A nanobody against the Roadblock/LC7 domain-containing protein of Jannaschia seohaensis

The site on this Roadblock/LC7 domain-containing protein from Jannaschia seohaensis is chemically mixed. Methionines, leucines and prolines lie among a few charged side chains and an accessible stretch of strand backbone, so a binder must cover nonpolar surface while accommodating the polar groups beside it. All structures here are models, and each gain or loss in binding is a computed prediction that no measurement has confirmed.

Target sequence: MTHDALRNFRHKIAGCEIALLMDLSTGTVLAWDSDLKWPQEELDALCGLAARLLSAAPGNGPEMGMMRAMLATETGCQVFQRGTPQGDEVFGCILAPEAAIDDVFEAAAWVFDDLLPGDRAALA

Starting nanobody: EVQLQASGGGLVQAGGSLRLSCAASGRTDSIYVMAWFRQAPGKEREFVTAITRSGGVISYTDSVKGRFTISRDNAKNTVYLEMNSLKPEDTAVYYCATAVVYYDYSDNEYYDAYYWGQGTQVTVSS

Predicted structure:
């Protein structure tokens, strides 16, 4: 289950306030997990931010956009990672200030490994 | 909210040195990457250098490598830019900022500014 993969991510990465899976082609949050209630407006804003950051071409960056982005603010660290290059499935999370971020990208990749394409296609 | 205040600019002769400071206030323990950018008259802002909270990854734009050094004092929530062997082309308004870190699919890193402090003018005379 997609929710189980997100919950497992939050158990691996201490201080993760929310983990979510997004489809940037539709601007839709597909699933999310948190101990806190999150209004739809805030979820939509995270999806919009992910789209802006991952479509950026800073400096002479590639035309195809970015694979991952990290934005640290006073309230936490926002991390976004595509499942595949140029893919529209994106993992996102917000890490509290005390969280260890060294393993976040590796753990995010495990979220996508838990989502087998054949299983998702069979359920559609 | 994070407030960023850059200081230490001034007028200096070519070959001289300056030390810029960027004091951060507010909830600064969540800032993982701090950066210096500069904007010369009539030009776009450009990345100069960045430092992580742990003092680890340091990147410098090519034109300042070997001359500028970024450092961080977490006890004071302050980032420094030590500028040596200054050249007239270093003349610019220098800004400190929180940064967005981007990674392409080959793990090359790119930086952009997200929150800006007020800039400090550095003028290098020939």
């Amino acid at each position: 289950m997609t929710h189980d993969a997100l919950r497992n991510f939050r158990h691996k990465i201490a201080g993760c306030e929310i983990a979510l899976l997004m489809d940037l082609s539709t601007g839709t949050v597909l699933a999310w997990d948190s101990d806190l209630k999150w209004p739809q407006e805030e979820l939509d804003a995270l999806c919009g931010l992910a789209a802006r950051l991952l479509s950026a071409a800073p400096g002479n960056g590639p035309e195809m956009g970015m694979m991952r982005a990290m934005l640290a603010t006073e309230t936490g660290c926002q991390v976004f990672q595509r499942g595949t290059p140029q893919g529209d499935e994106v993992f996102g999370c917000i890490l509290a200030p005390e969280a260890a971020i060294d393993d976040v990208f590796e753990a995010a990749a495990w979220v996508f490994d838990d989502l087998l394409p054949g299983d998702r296609a069979a359920l559609a | 909210e994070v407030q960023l205040q850059a200081s230490g600019g001034g007028l200096v002769q070519a070959g001289g040195s300056l030390r810029l400071s960027c004091a951060a206030s507010g909830r600064t323990d969540s800032i993982y990457v701090m950066a210096w950018f500069r904007q010369a008259p009539g030009k776009e802002r450009e990345f100069v250098t960045a430092i992580t909270r742990s003092g680890g990854v340091i990147s410098y734009t090519d034109s300042v490598k070997g001359r500028f050094t970024i450092s961080r004092d977490n006890a004071k929530n302050t980032v420094y830019l030590e500028m040596n062997s200054l050249k007239p082309e270093d003349t610019a308004v220098y800004y400190c900022a929180t940064a967005v870190v981007y990674y392409d699919y080959s793990d090359n890193e790119y930086y952009d500014a997200y929150y800006w402090g007020q800039g400090t003018q550095v003028t290098v005379s020939s």

Numbering is sequential along each chain and follows no antibody scheme. Substitutions are always in the binder, and target residues are marked as such. At the start, CDR3 residues V101 and Y103 form backbone hydrogen bonds with the target strand at M67, R68 and M70, while CDR1 lies near target E74 and P97. Each variant is made from, and compared with, the incumbent, the best design so far.

R53->W + Y103->W is favored by the calculation and becomes the incumbent. W103 keeps the backbone hydrogen bonds and the contacts with target R68 and F105, and its larger ring also reaches target A69 and M70. Position 53 in CDR2 only grazes target P97 with either side chain. The extra nonpolar coverage at 103 is the likelier cause, though the pair is not separated.

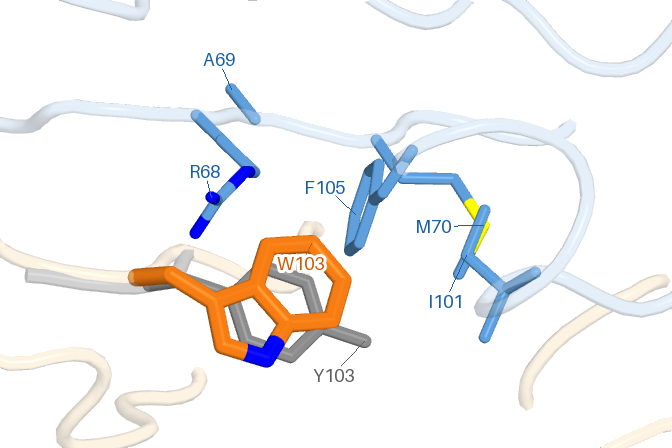
Y103->W beside target R68, A69, M70 and F105, with the old side chain gray, the new one orange and target residues blue. Only one of the repeated predictions is pictured each time, with dashes for its possible hydrogen bonds; only those that persist from model to model count as bonds in the text.

For V100->I + V101->I the predicted effect is positive, and both are carried forward. Position 101 holds target M70 as before, and I100 keeps target L53 but leaves L71. Binder Y105 picks up target M64. Slightly larger aliphatic groups may fill this greasy region better, but the contacts give no clear reason.

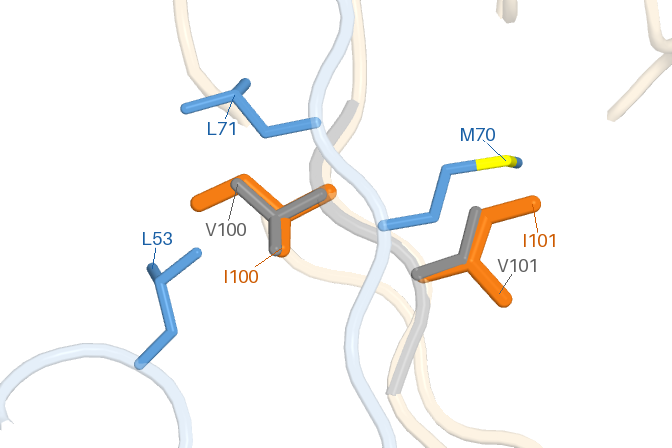
V100->I and V101->I with target L53, M70 and L71.

I100->V + W103->Y + Y110->H is disfavored, so the incumbent stays. Position 100 trades target L53 for L71, Y103 gives up target A69 and M70, and H110 keeps target M66 but no longer reaches P58 or G61. All three side chains shrink, and a new hydrogen bond from binder Y105 to target R82 apparently cannot offset the lost coverage.

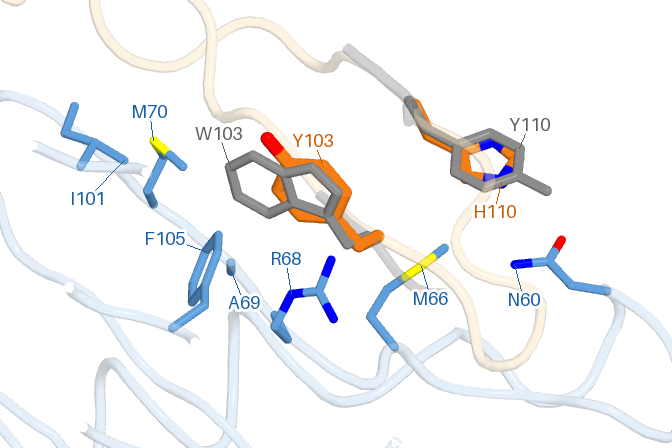
W103->Y and Y110->H with target M66, R68, A69, M70 and F105.

The calculation disfavors I100->V + I101->V + Y102->S. The valines preserve the existing contacts, and V100 adds target L71. Y102 spans target L53, A56, P58, M66 and A69, of which serine retains only M66 and A69. Removing the ring from this nonpolar patch probably accounts for much of the loss.

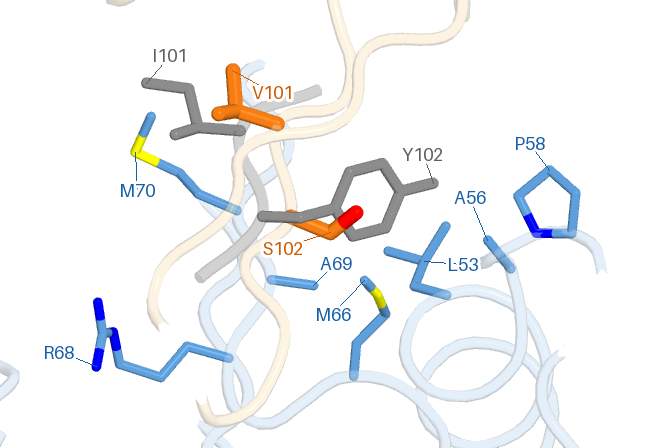
Y102->S and I101->V with target L53, A56, P58, M66, A69 and M70.

I101->V + Y105->M has an essentially neutral predicted effect, and the incumbent is retained. Valine maintains both the backbone bond and the side-chain contact with target M70. M105 still touches target P85 but loses M64. Both positions seem to allow some nonpolar variation.

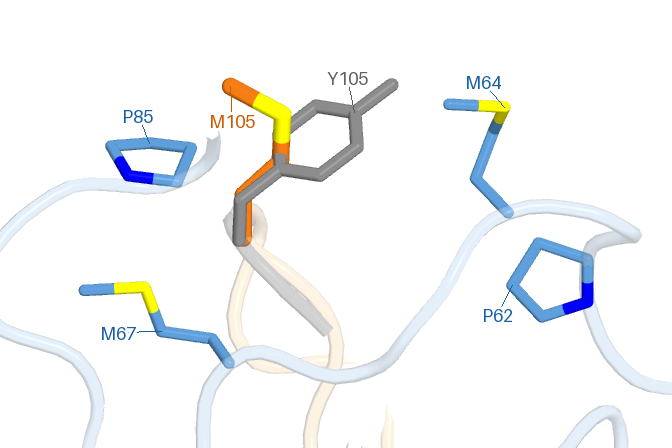
Y105->M with target M64, M67 and P85.

With I101->M + Y114->V, the predicted effect is negative. M101 engages target M70 just as isoleucine does. Y114, at the end of CDR3, rests against target L71 and T73, whereas valine makes no lasting contact. Lost reach at 114 is the visible explanation, although methionine may also suit a strand less well than a beta-branched residue.

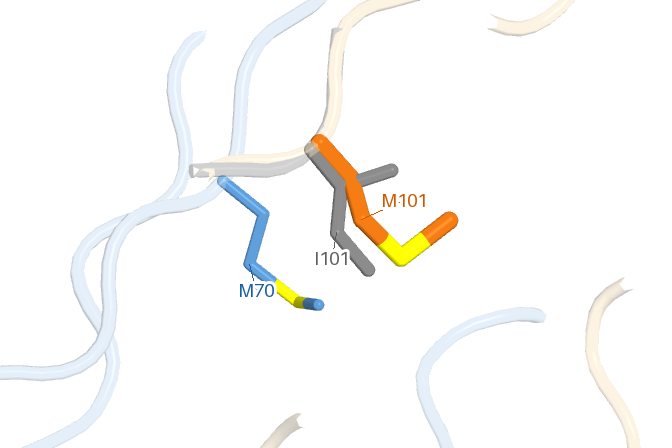
I101->M next to target M70.

Y105->G + Y110->H is disfavored by the calculation. Glycine abandons target M64 and P85 and merely brushes M67, while H110 again loses target P58 and G61. Binder Y102 also slips off target A56, and binder D104 off target P62. The two tyrosines may help seat the whole of CDR3 against the target's loops.

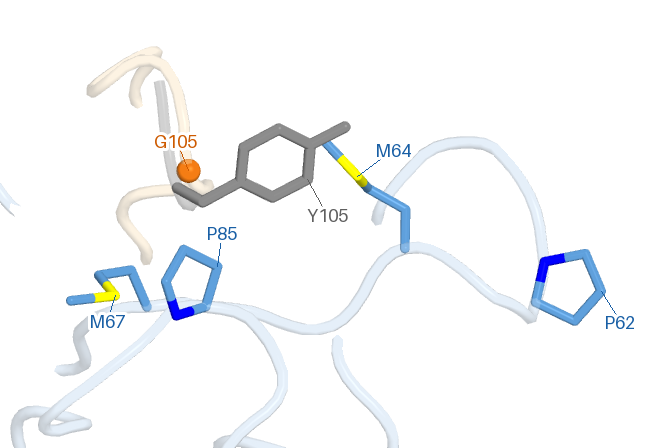
Y105->G with target P62, M64, M67 and P85.

The predicted effect of W103->Y + Y114->L is negative. The smaller ring at 103 again leaves target A69 and M70, and L114 holds target L71 but not T73. Binder I100 gains target L71, yet less aromatic surface at these two positions appears to matter more.

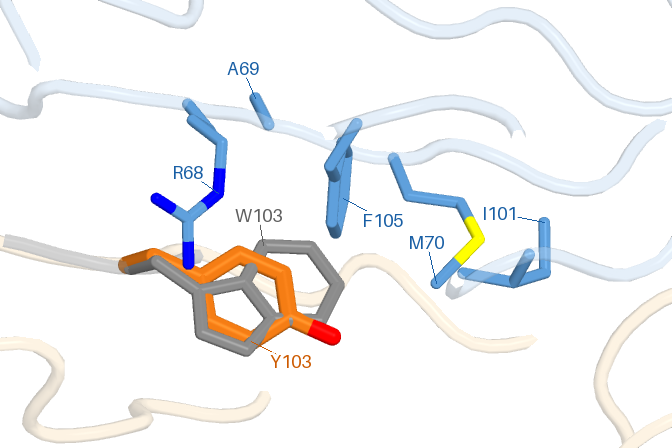
W103->Y with target R68, A69, M70 and F105.

S30->T + V57->I + Y102->I is disfavored as well. T30 in CDR1 adds target T73 to its contact with E74, and position 57 in CDR2 remains off the target. Of the patch that Y102 covers, isoleucine retains only target M66. This suggests that hydrophobicity is not enough at 102 without the length and flat face of a ring.

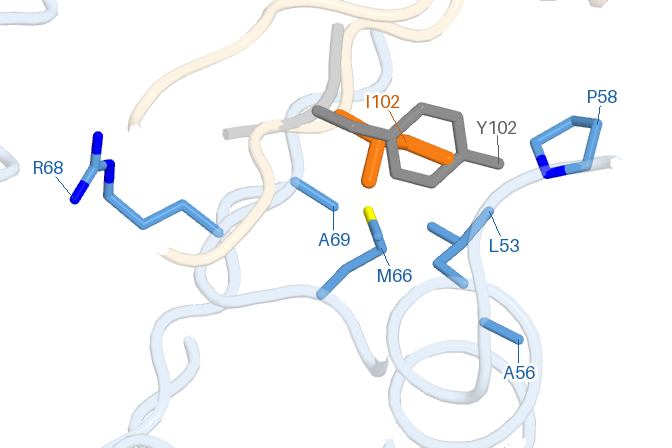
Y102->I with target L53, A56, P58, M66 and A69.

I101->V + Y102->Q has a strongly negative predicted effect. V101 keeps its hold on target M70. Q102 hydrogen-bonds to the backbone of target L53 and touches M66, but vacates the rest of the patch. The binder shifts, with D104 losing target P62 and M66 and Y110 losing target P58. Since V101 appears in the neutral variant, glutamine is the likely cause, its polar bond a poor exchange for aromatic packing.

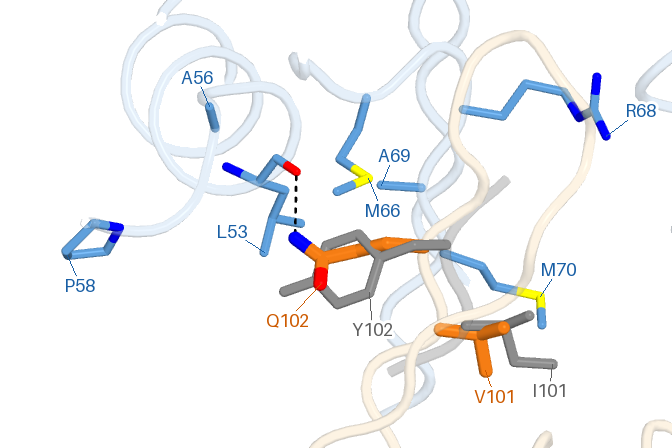
Y102->Q and I101->V with target L53, A56, P58, M66 and M70.

The calculation favors I31->T + I101->V + E109->P, and all three enter the incumbent. Neither 31 in CDR1 nor 109 in CDR3 contacts the target steadily, before or after, and V101 keeps target M70. Elsewhere, binder V33 gains target M70, I100 moves from target L53 to L71, and Y105 hydrogen-bonds to target R82. The benefit may be indirect, perhaps through proline stiffening CDR3.

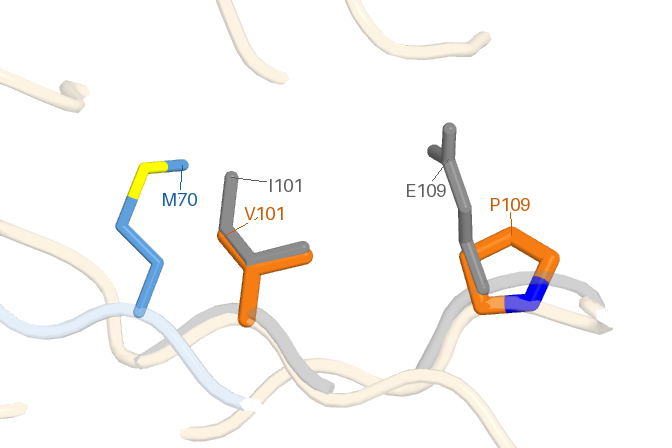
I101->V and E109->P, with target M70 drawn.

For I58->L + D107->T the predicted effect is positive, making this variant the incumbent. Position 58 in CDR2 loses its faint contact with target M70. T107 gives up the salt bridge to target R68 and only skims that residue, and the bond from binder Y105 to target R82 disappears. The contacts do not explain the gain, though exposed salt bridges often contribute little because water competes for both charges.

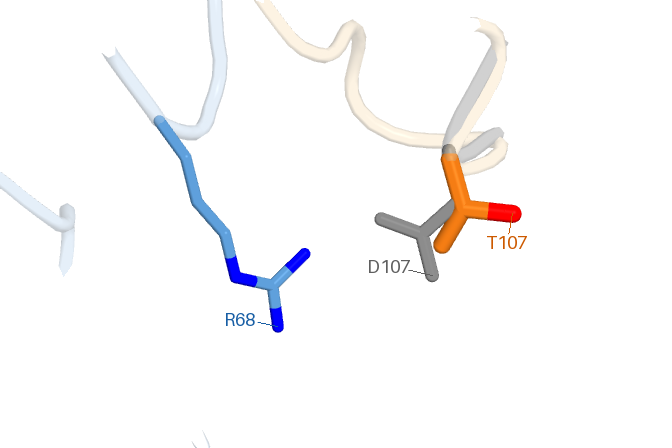
D107->T beside target R68.

R27->F + Y105->F is disfavored by the calculation. R27 in CDR1 lies against target E74, and phenylalanine makes no lasting contact there. F105 leaves target M64 but spreads across target G65, M66, M67, P85 and Q86. Binder S30, V33 and I100 lose contacts too, so the broader footprint at 105 may be outweighed by a looser fit around CDR1.

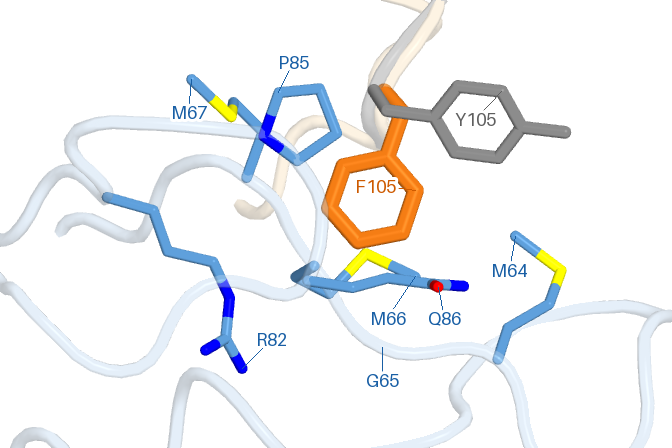
Y105->F with target M64, G65, M66, M67, P85 and Q86.

I100->T + Y115->W gives a negative predicted effect. T100 still touches target L71, but brings a hydroxyl to a nonpolar neighbor. Y115 contacts and hydrogen-bonds to target E74, and tryptophan does neither. Binder S30 and Y114 also lose target T73. Either substitution could be responsible.

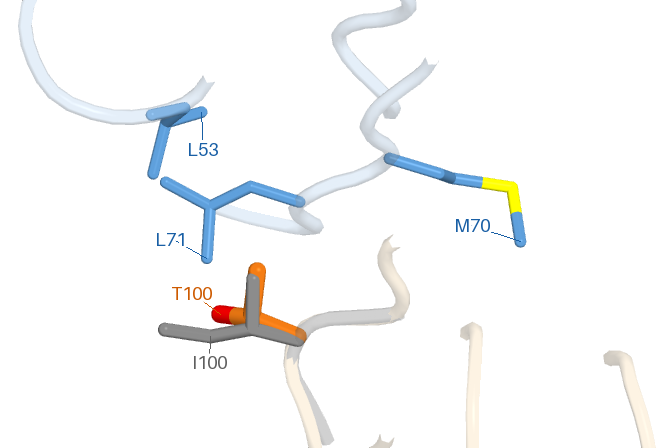
I100->T with target L53, M70 and L71.

Y32->R + D104->Y is strongly disfavored. In the incumbent, Y32 in CDR1 nestles against target A72, C77 and P97, and D104 sits by target P62 and M66. The variant yields no reliable bound arrangement, so its contacts cannot be read. A charge in the nonpolar niche at 32 or excess bulk at 104 could each disrupt the fit.

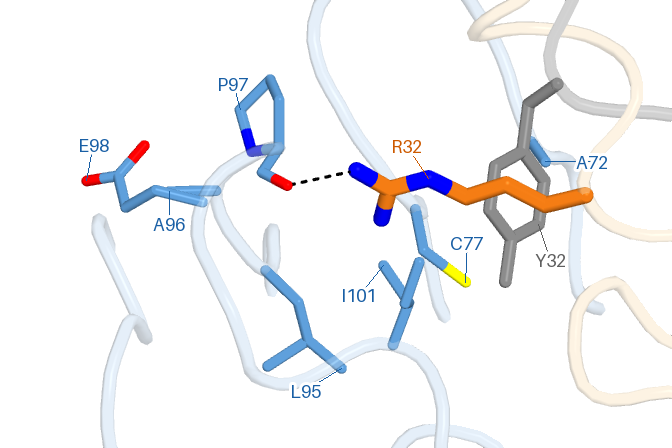
Y32->R with target A72, C77 and P97.

The predicted effect of L58->I + D104->S + Y114->L is strongly negative. Position 58 stays clear of the target, S104 keeps target M66 but loses P62, and L114 leaves target L71 and only grazes A72 and T73. Binder Y110 loses target G61 and P62, and Y115 its hydrogen bond to target E74. The earlier variant with L114 suffers less, which hints that D104 helps organize CDR3, although the accompanying substitutions differ.

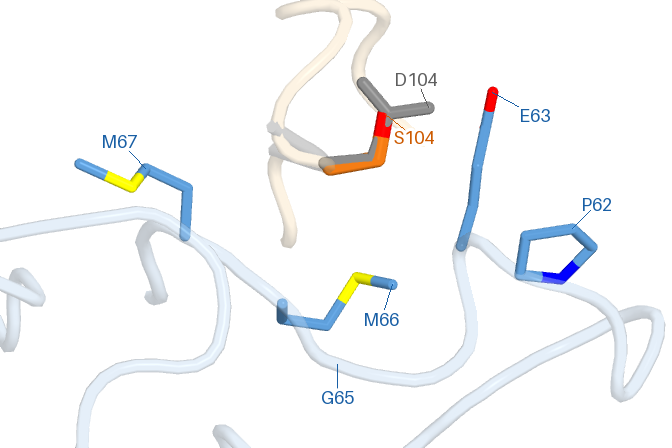
D104->S with target P62 and M66.

The best design overall carries I31->T + R53->W + I58->L + V100->I + Y103->W + D107->T + E109->P, with position 101 back at valine. The calculation favors it over the start by a large margin and models its interface with confidence.

Final nanobody: EVQLQASGGGLVQAGGSLRLSCAASGRTDSTYVMAWFRQAPGKEREFVTAITWSGGVLSYTDSVKGRFTISRDNAKNTVYLEMNSLKPEDTAVYYCATAIVYWDYSTNPYYDAYYWGQGTQVTVSS

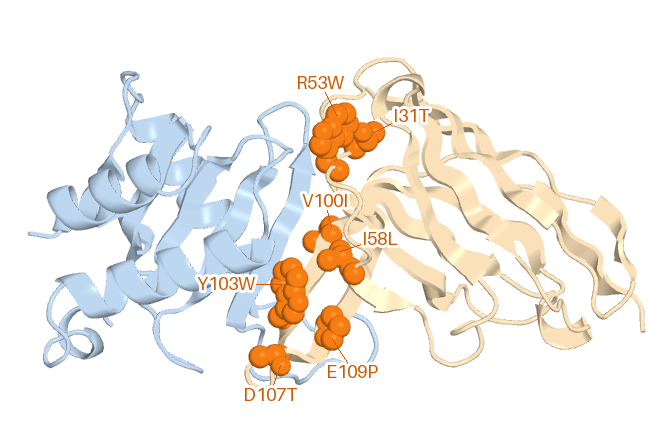
The final complex, with the target pale blue, the binder pale orange and side chains that differ from the start as orange spheres.

For this target, the predictions favor a CDR3 that pairs with the strand backbone through positions 101 and 103 and covers the surrounding nonpolar surface with large rings. The clearest preference is for tyrosine at 102, over target L53, A56, P58 and M66. They also favor tryptophan at 103 against target M70 and F105, tyrosine at 110 over target P58 to P62, and tyrosine at 114 on target L71 and T73. Isoleucine suits 100, valine or isoleucine suits 101, and tyrosine or methionine serves at 105. On evidence from combined substitutions, Y32 and D104 are worth keeping, as are R27 and Y115 beside target E74, while the salt bridge to target R68 appears dispensable. The predictions weigh against shrinking the interface aromatics, replacing Y102 with a polar or aliphatic residue, and trading broad nonpolar contact for an isolated hydrogen bond.